# Mutating a nanobody against ribosomal-protein-alanine acetyltransferase

The target was ribosomal-protein-alanine acetyltransferase from Gammaproteobacteria.

Target sequence: MIIRPLAVTDAPLVHDFFVRNWHHLKPWVPQLAVSYKDAAQCASGVTRLVEAAQSGSSIRFLLLTDDQTQLVASCTLSQIVHGPFQACYMGYDIDAAYEGKGLMRALCQHAIAHAFGPLKLHRIMANYMPHNNRSARLLKRLGFKIEGVAQNYLEINGRWENHVLTALTHHQSPTSRFQ

Starting nanobody, numbered sequentially rather than by an antibody scheme: EVQLVESGGGLVQAGDSLRLSCTASGRDIIILIAAWFRQAPGKEREFVSVIWWSTGATDYADSVRGRFSISADSAKNTVYLQMNSLKPEDTAVYYCAVEVLEIDLEYDYGRVYVHWGQGTQVTVSS

All structures, and all effects of mutations on binding, were computed rather than measured.

## 1. Position 101

Changing leucine 101 to valine in the nanobody's CDR3 made computed binding go down. The leucine had rested against Ala106 on a target helix, and the mutant could not be placed reliably on the target. Valine is also hydrophobic but is shorter, so it may have lacked the reach.

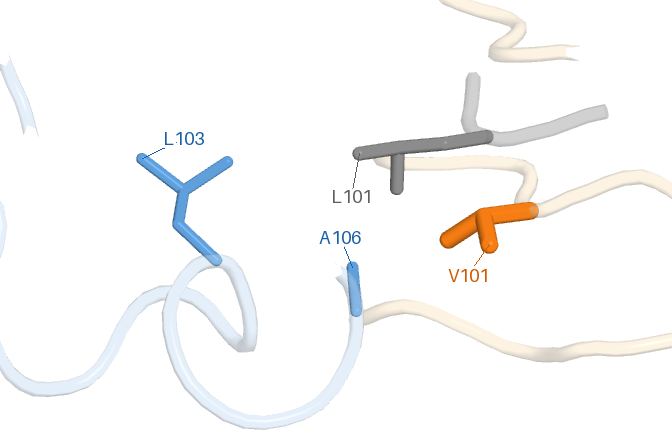
Leucine 101 (gray) to valine (orange), with target Leu103 and Ala106 in blue. The close-ups each come from a single predicted structure, whose polar contacts are dashed; some don't hold up in repeat predictions, and the text doesn't count them.

## 2. Position 35

Alanine 35 to glycine, in CDR1, left the ranking essentially unchanged and was not kept. The alanine's methyl group had touched target Phe178, whereas glycine made no consistent contact. Several other nanobody residues surrounded that ring, which may have made one methyl dispensable.

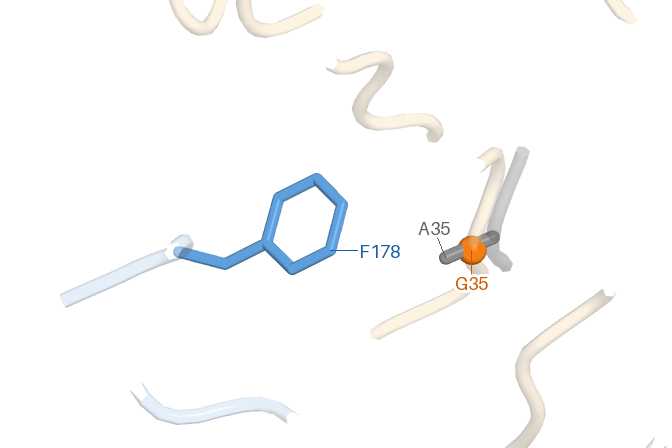
Alanine 35 to glycine, beside target Phe178.

## 3. Position 52

With tryptophan 52 to tyrosine in CDR2, the mutant ranked higher and became the parent. Tryptophan had covered target Gly117, Pro118 and Pro174, while the smaller aromatic ring lay against Ala113 and Pro118. Elsewhere, nanobody Leu105 lost its contacts with target Met1 and Lys101, so the contacts did not readily explain the gain.

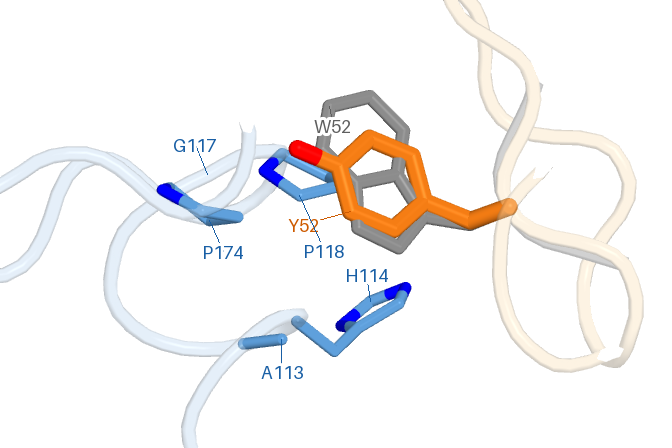
Tryptophan 52 to tyrosine, with target Ala113, Gly117, Pro118 and Pro174.

## 4. Positions 54 and 109

Serine 54 to lysine in CDR2, paired with tyrosine 109 to lysine in CDR3, sent computed binding sharply down. Ser54 had sat against target Ile3, Phe61 and His110, hydrogen bonding to the histidine, while Tyr109 had only grazed target Lys101. No reliable pose emerged. A long, charged side chain may have fitted the serine's site poorly, or the new Lys109 may have repelled target Lys101.

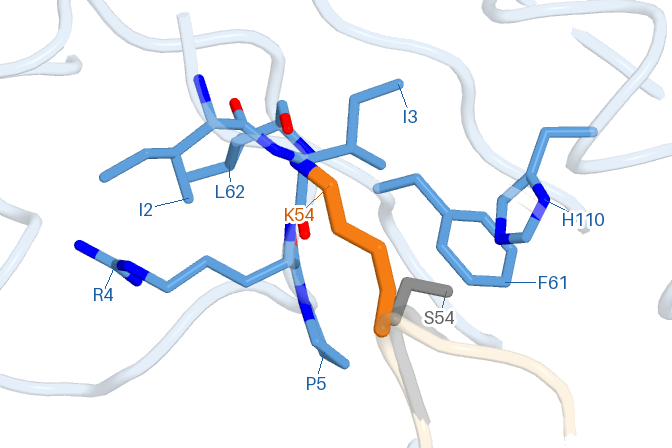
Serine 54 to lysine, overlaid on the parent's pose near target Ile3, Phe61 and His110.

## 5. Positions 32 and 109

The mutant combining leucine 32 to phenylalanine in CDR1 with tyrosine 109 to valine was predicted to bind more tightly, and both mutations were kept. Leu32 had hardly reached target Ile3 and His110, but phenylalanine packed against both and against Ala106. Val109, like the tyrosine, only brushed target Lys101.

Nanobody Val112 gained contact with target Gln109, though the losses included a salt bridge from nanobody Asp108 to target Lys101. Better filling by the phenyl ring was a plausible cause, but neither mutation was tested alone.

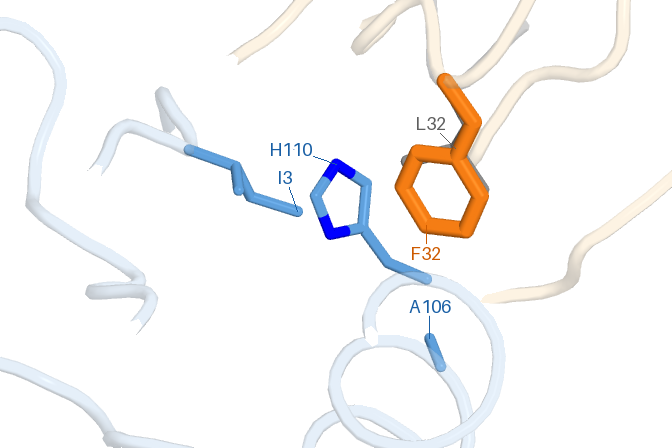
Leucine 32 to phenylalanine, with target Ile3, Ala106 and His110.

## 6. Position 98

Valine 98 to proline, at the base of CDR3, ranked far lower. The valine had scarcely touched target Phe178, yet the mutant had no dependable pose. Proline removes a backbone hydrogen bond donor and restricts the chain, so it may have distorted the start of the loop.

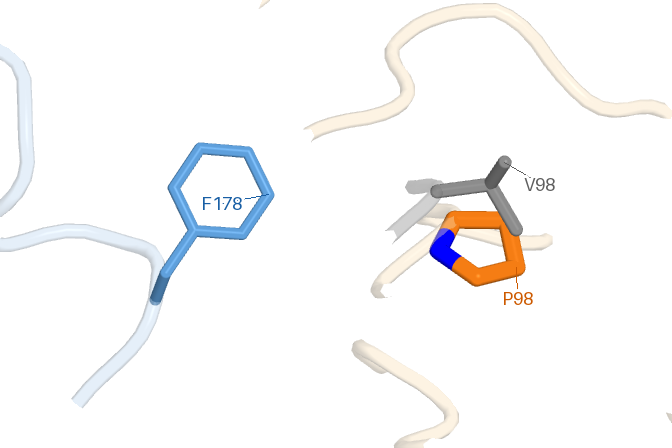
Valine 98 to proline, near target Phe178.

## 7. Positions 32 and 57

Computed binding fell steeply with phenylalanine 32 to asparagine plus alanine 57 to methionine in CDR2. In the parent, Phe32 lay across target Ile3, Ala106 and His110, and Ala57 met target Pro118. The mutant's placement was uncertain. A small polar amide probably could not replace the ring, although methionine might also have crowded CDR2.

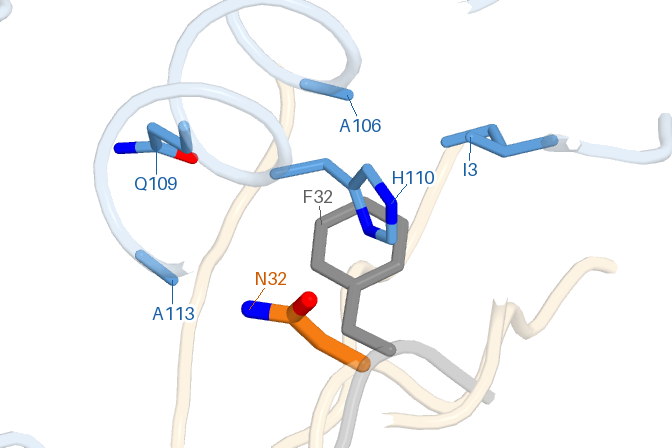
Phenylalanine 32 to asparagine, with target Ile3, Ala106 and His110.

## 8. Positions 103 and 110

Two CDR3 mutations, isoleucine 103 to threonine and glycine 110 to tyrosine, together ranked far below the parent. Ile103 had packed against target Met1 and Leu103, but the more polar threonine held no steady contact. Tyr110 reached target Leu103 while giving up the glycine's backbone hydrogen bond to target Lys101. Nanobody Asp108 and Val112 also lost packing, suggesting a wider disturbance of the loop.

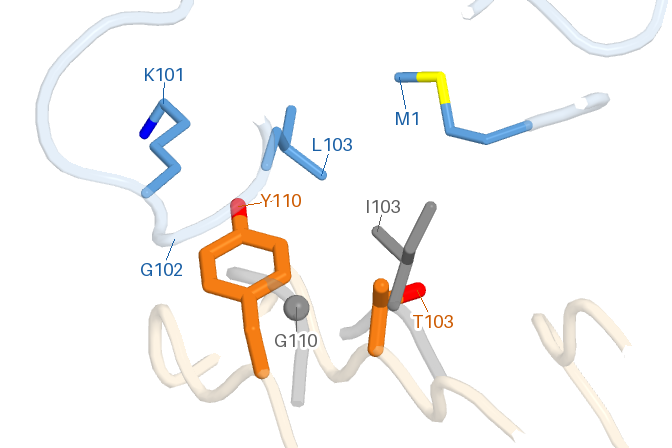
Isoleucine 103 to threonine and glycine 110 to tyrosine, with target Met1, Lys101 and Leu103.

## 9. Positions 52 and 55

Reverting tyrosine 52 to tryptophan while changing threonine 55 to valine made computed binding go up, and this mutant became the parent. Trp52 again covered target Gly117, Pro118 and Pro174. Val55 kept the threonine's partners, target Phe61 and His114, and nanobody Phe32 added target Gln109, while Ser54 lost target Ile3.

Swapping a hydroxyl for a methyl may have suited those aromatic neighbors of position 55. Tyrosine had earlier outranked tryptophan, which pointed toward the valine, but the background had changed and the credit could not be assigned.

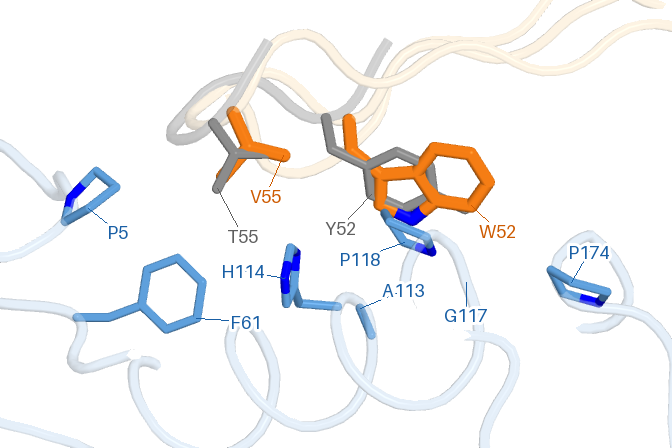
Tyrosine 52 to tryptophan and threonine 55 to valine, with target Phe61, His114, Pro118 and Pro174.

## 10. Position 55

With valine 55 to proline, the nanobody was predicted to bind much more weakly. Proline still touched target His114 but lost Phe61. The hydrogen bond from neighboring Ser54 to target His110 also disappeared, as did the contact of Phe32 with target Gln109. The rigid residue had probably reshaped the CDR2 turn.

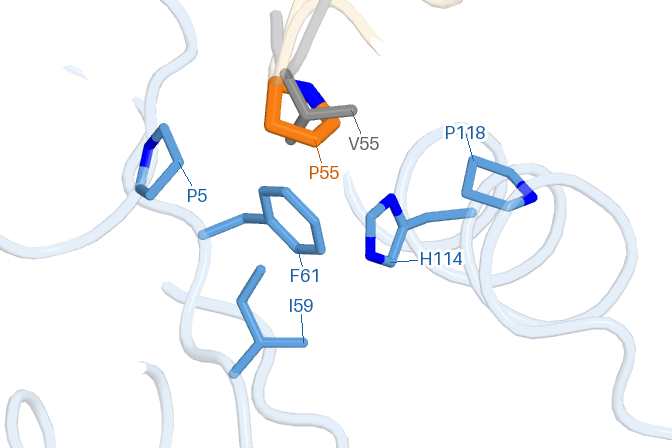
Valine 55 to proline, with target Phe61 and His114.

## 11. Position 108

Aspartate 108 to glycine in CDR3 made no appreciable difference to computed binding, so the parent stayed. The aspartate had only skimmed target Met1, Tyr98, Lys101 and Leu103, and glycine remained marginally in touch with the last two. The side chain apparently contributed little in this parent.

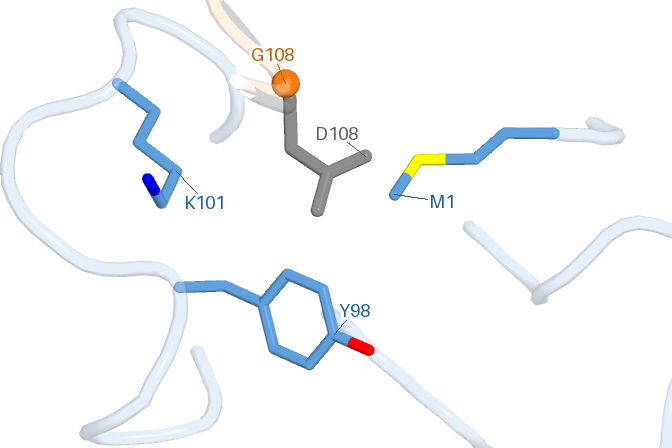
Aspartate 108 to glycine, near target Met1, Tyr98 and Lys101.

## 12. Positions 32 and 114

Phenylalanine 32 to tyrosine, with valine 114 to threonine in CDR3, ranked far lower. Phe32 had nestled among target Ile3, Ala106, Gln109 and His110, and Val114 against target Phe178. The mutant had no trustworthy pose. Each mutation put a hydroxyl into a packed site, where burying it without a hydrogen bond partner could have been costly.

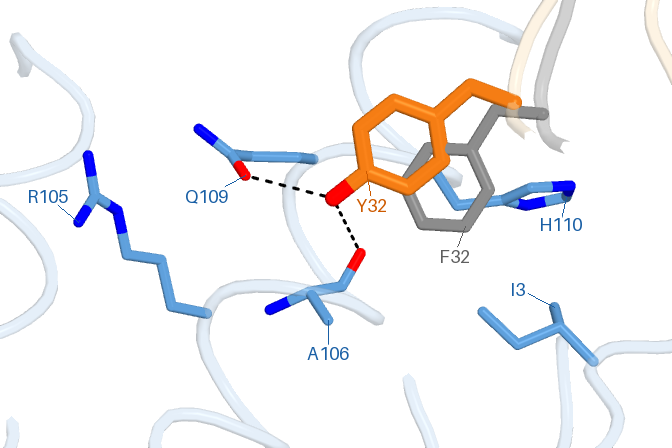
Phenylalanine 32 to tyrosine, with target Ile3, Ala106, Gln109 and His110.

## 13. Positions 52 and 99

Combining tryptophan 52 to histidine with glutamate 99 to aspartate in CDR3 drove computed binding far down. The parent had Trp52 against target Pro118 and Pro174, and a salt bridge from Glu99 to target Arg177. With the mutant's pose unresolved, the cause could only be inferred: histidine offers less surface, and aspartate keeps the charge but shortens its reach.

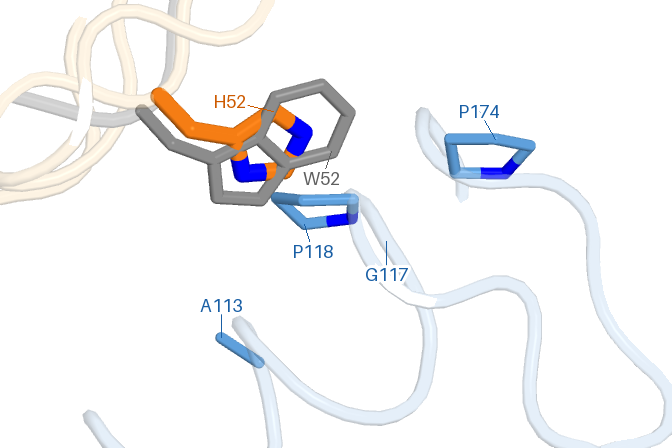
Tryptophan 52 to histidine, with target Gly117, Pro118 and Pro174.

## 14. Position 54

The serine 54 to arginine mutant was predicted to bind more weakly. Arginine lay against target Ile3 and His110 but lacked the serine's hydrogen bond to that histidine, and nanobody Phe32 lost target Gln109. As with the earlier lysine, a long cation seemed a poor substitute for a small hydrogen bonding group.

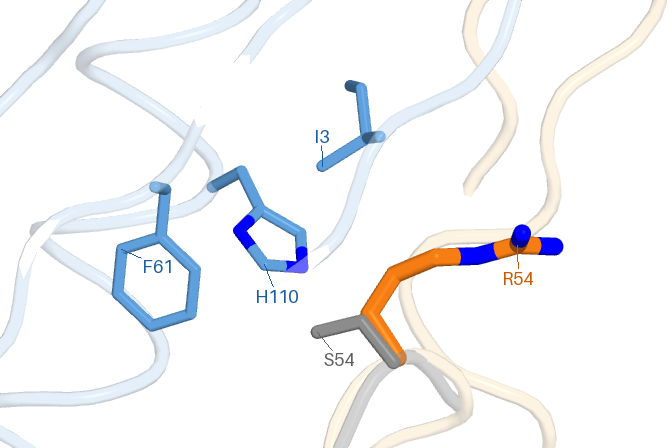
Serine 54 to arginine, with target Ile3, Phe61 and His110.

## 15. Positions 97 and 110

Alanine 97 to valine and glycine 110 to methionine, both in CDR3, lowered the ranking. Position 97 touched target Phe178 either way. Met110 packed against target Lys101 and Leu103 in place of the glycine's backbone hydrogen bond. Nanobody Asp108 regained its salt bridge to target Lys101, but Phe32 lost target Ala106. The new contacts apparently did not offset the losses.

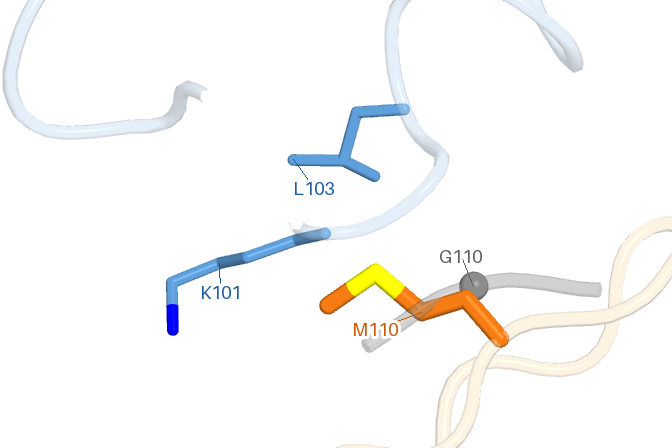
Glycine 110 to methionine, with target Lys101 and Leu103.

## 16. Positions 30 and 52

Isoleucine 30 to threonine in CDR1, together with tryptophan 52 to aspartate, brought a large drop in computed binding. Ile30 had lain along target Met1, Ile2 and Ile3, and Trp52 over the target's glycine and proline patch. No convincing pose was found, plausibly because both largely nonpolar surfaces now faced smaller, polar partners.

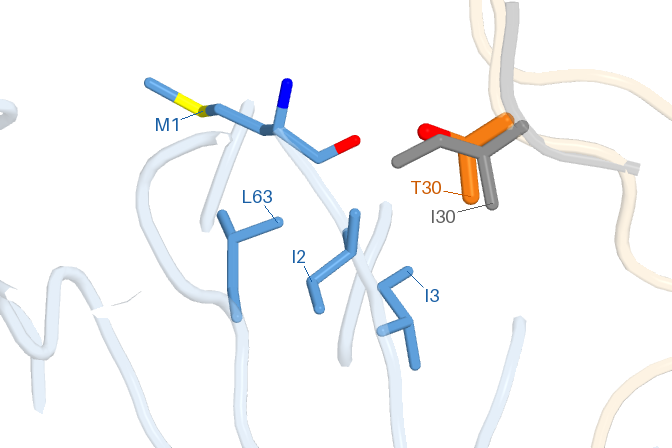
Isoleucine 30 to threonine, overlaid on the parent's pose near target Met1, Ile2, Ile3 and Leu63.

## 17. Positions 32 and 99

Much weaker binding was predicted for phenylalanine 32 to lysine with glutamate 99 to aspartate. The mutant could not be placed with confidence. Lysine brought a charge to where the ring had met target Ile3 and Ala106, and the shorter acid may have strained the salt bridge to target Arg177. Either could have been responsible.

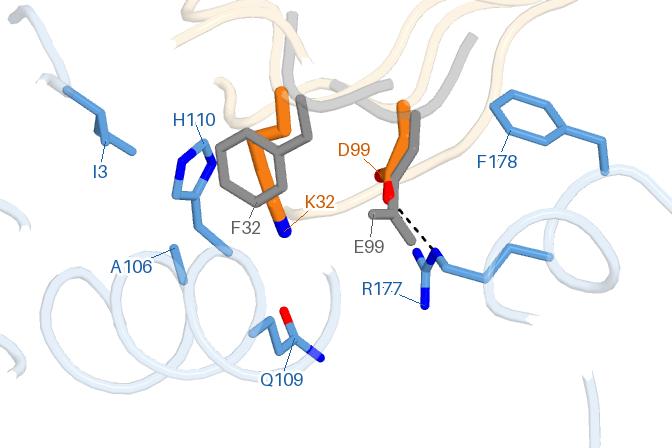
Phenylalanine 32 to lysine and glutamate 99 to aspartate, with target Ile3, Ala106, His110 and Arg177.

## 18. Positions 52 and 98

Tryptophan 52 to leucine plus valine 98 to isoleucine ranked far below the parent. Both preserved hydrophobicity, yet the pose was uncertain. Leucine may have lacked the flat face that had covered target Gly117, Pro118 and Pro174. Val98 had hardly met target Phe178, though extra bulk there could have shifted CDR3.

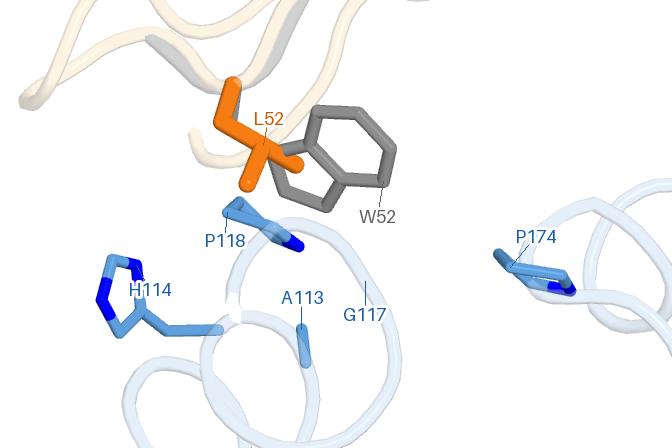
Tryptophan 52 to leucine, overlaid on the parent's pose near target Gly117, Pro118 and Pro174.

## What the predictions favored

Mutant 9 was the best design and ranked far above the start. It carried leucine 32 to phenylalanine, threonine 55 to valine and tyrosine 109 to valine, with the original Trp52 restored.

Final sequence: EVQLVESGGGLVQAGDSLRLSCTASGRDIIIFIAAWFRQAPGKEREFVSVIWWSVGATDYADSVRGRFSISADSAKNTVYLQMNSLKPEDTAVYYCAVEVLEIDLEYDVGRVYVHWGQGTQVTVSS

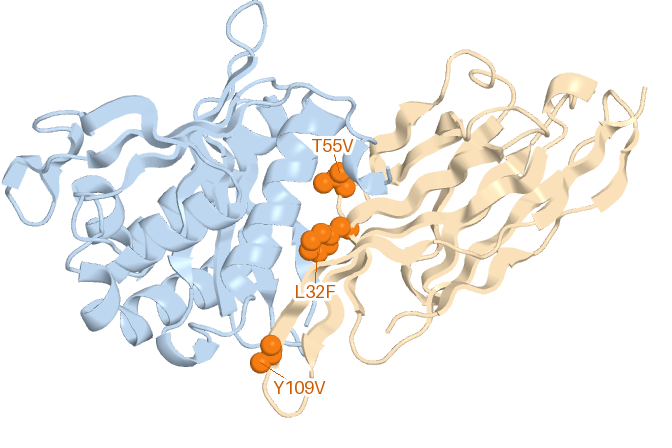
The final complex, with the target pale blue, the nanobody pale orange and the mutated side chains as orange spheres.

The predictions favored broad, mostly hydrophobic coverage. Nanobody Ile30 and Ile103 lay on the target's N-terminus, Phe32 spanned target Ile3 and the helix bearing Ala106 and His110, and Leu101 reached that same helix. Val55 met target Phe61 and His114, while position 52 did best with a large aromatic, tryptophan or tyrosine, over target Pro118. Nanobody Ile33, Phe37, Val114 and Trp116 helped enclose target Phe178, though none was tested alone.

The favored design also kept several polar links: a small Ser54 bonded to target His110, Glu99 paired with target Arg177, and the backbone of Gly110 bonded to target Lys101.

The predictions argued against proline at 55 or 98, a long cation at 54 and a shorter side chain at 101. On the less direct evidence of double mutants, they also disfavored polar replacements at 30, 32, 103 and 114, residues smaller than tyrosine at 52, a shorter acid at 99 and bulk at 110.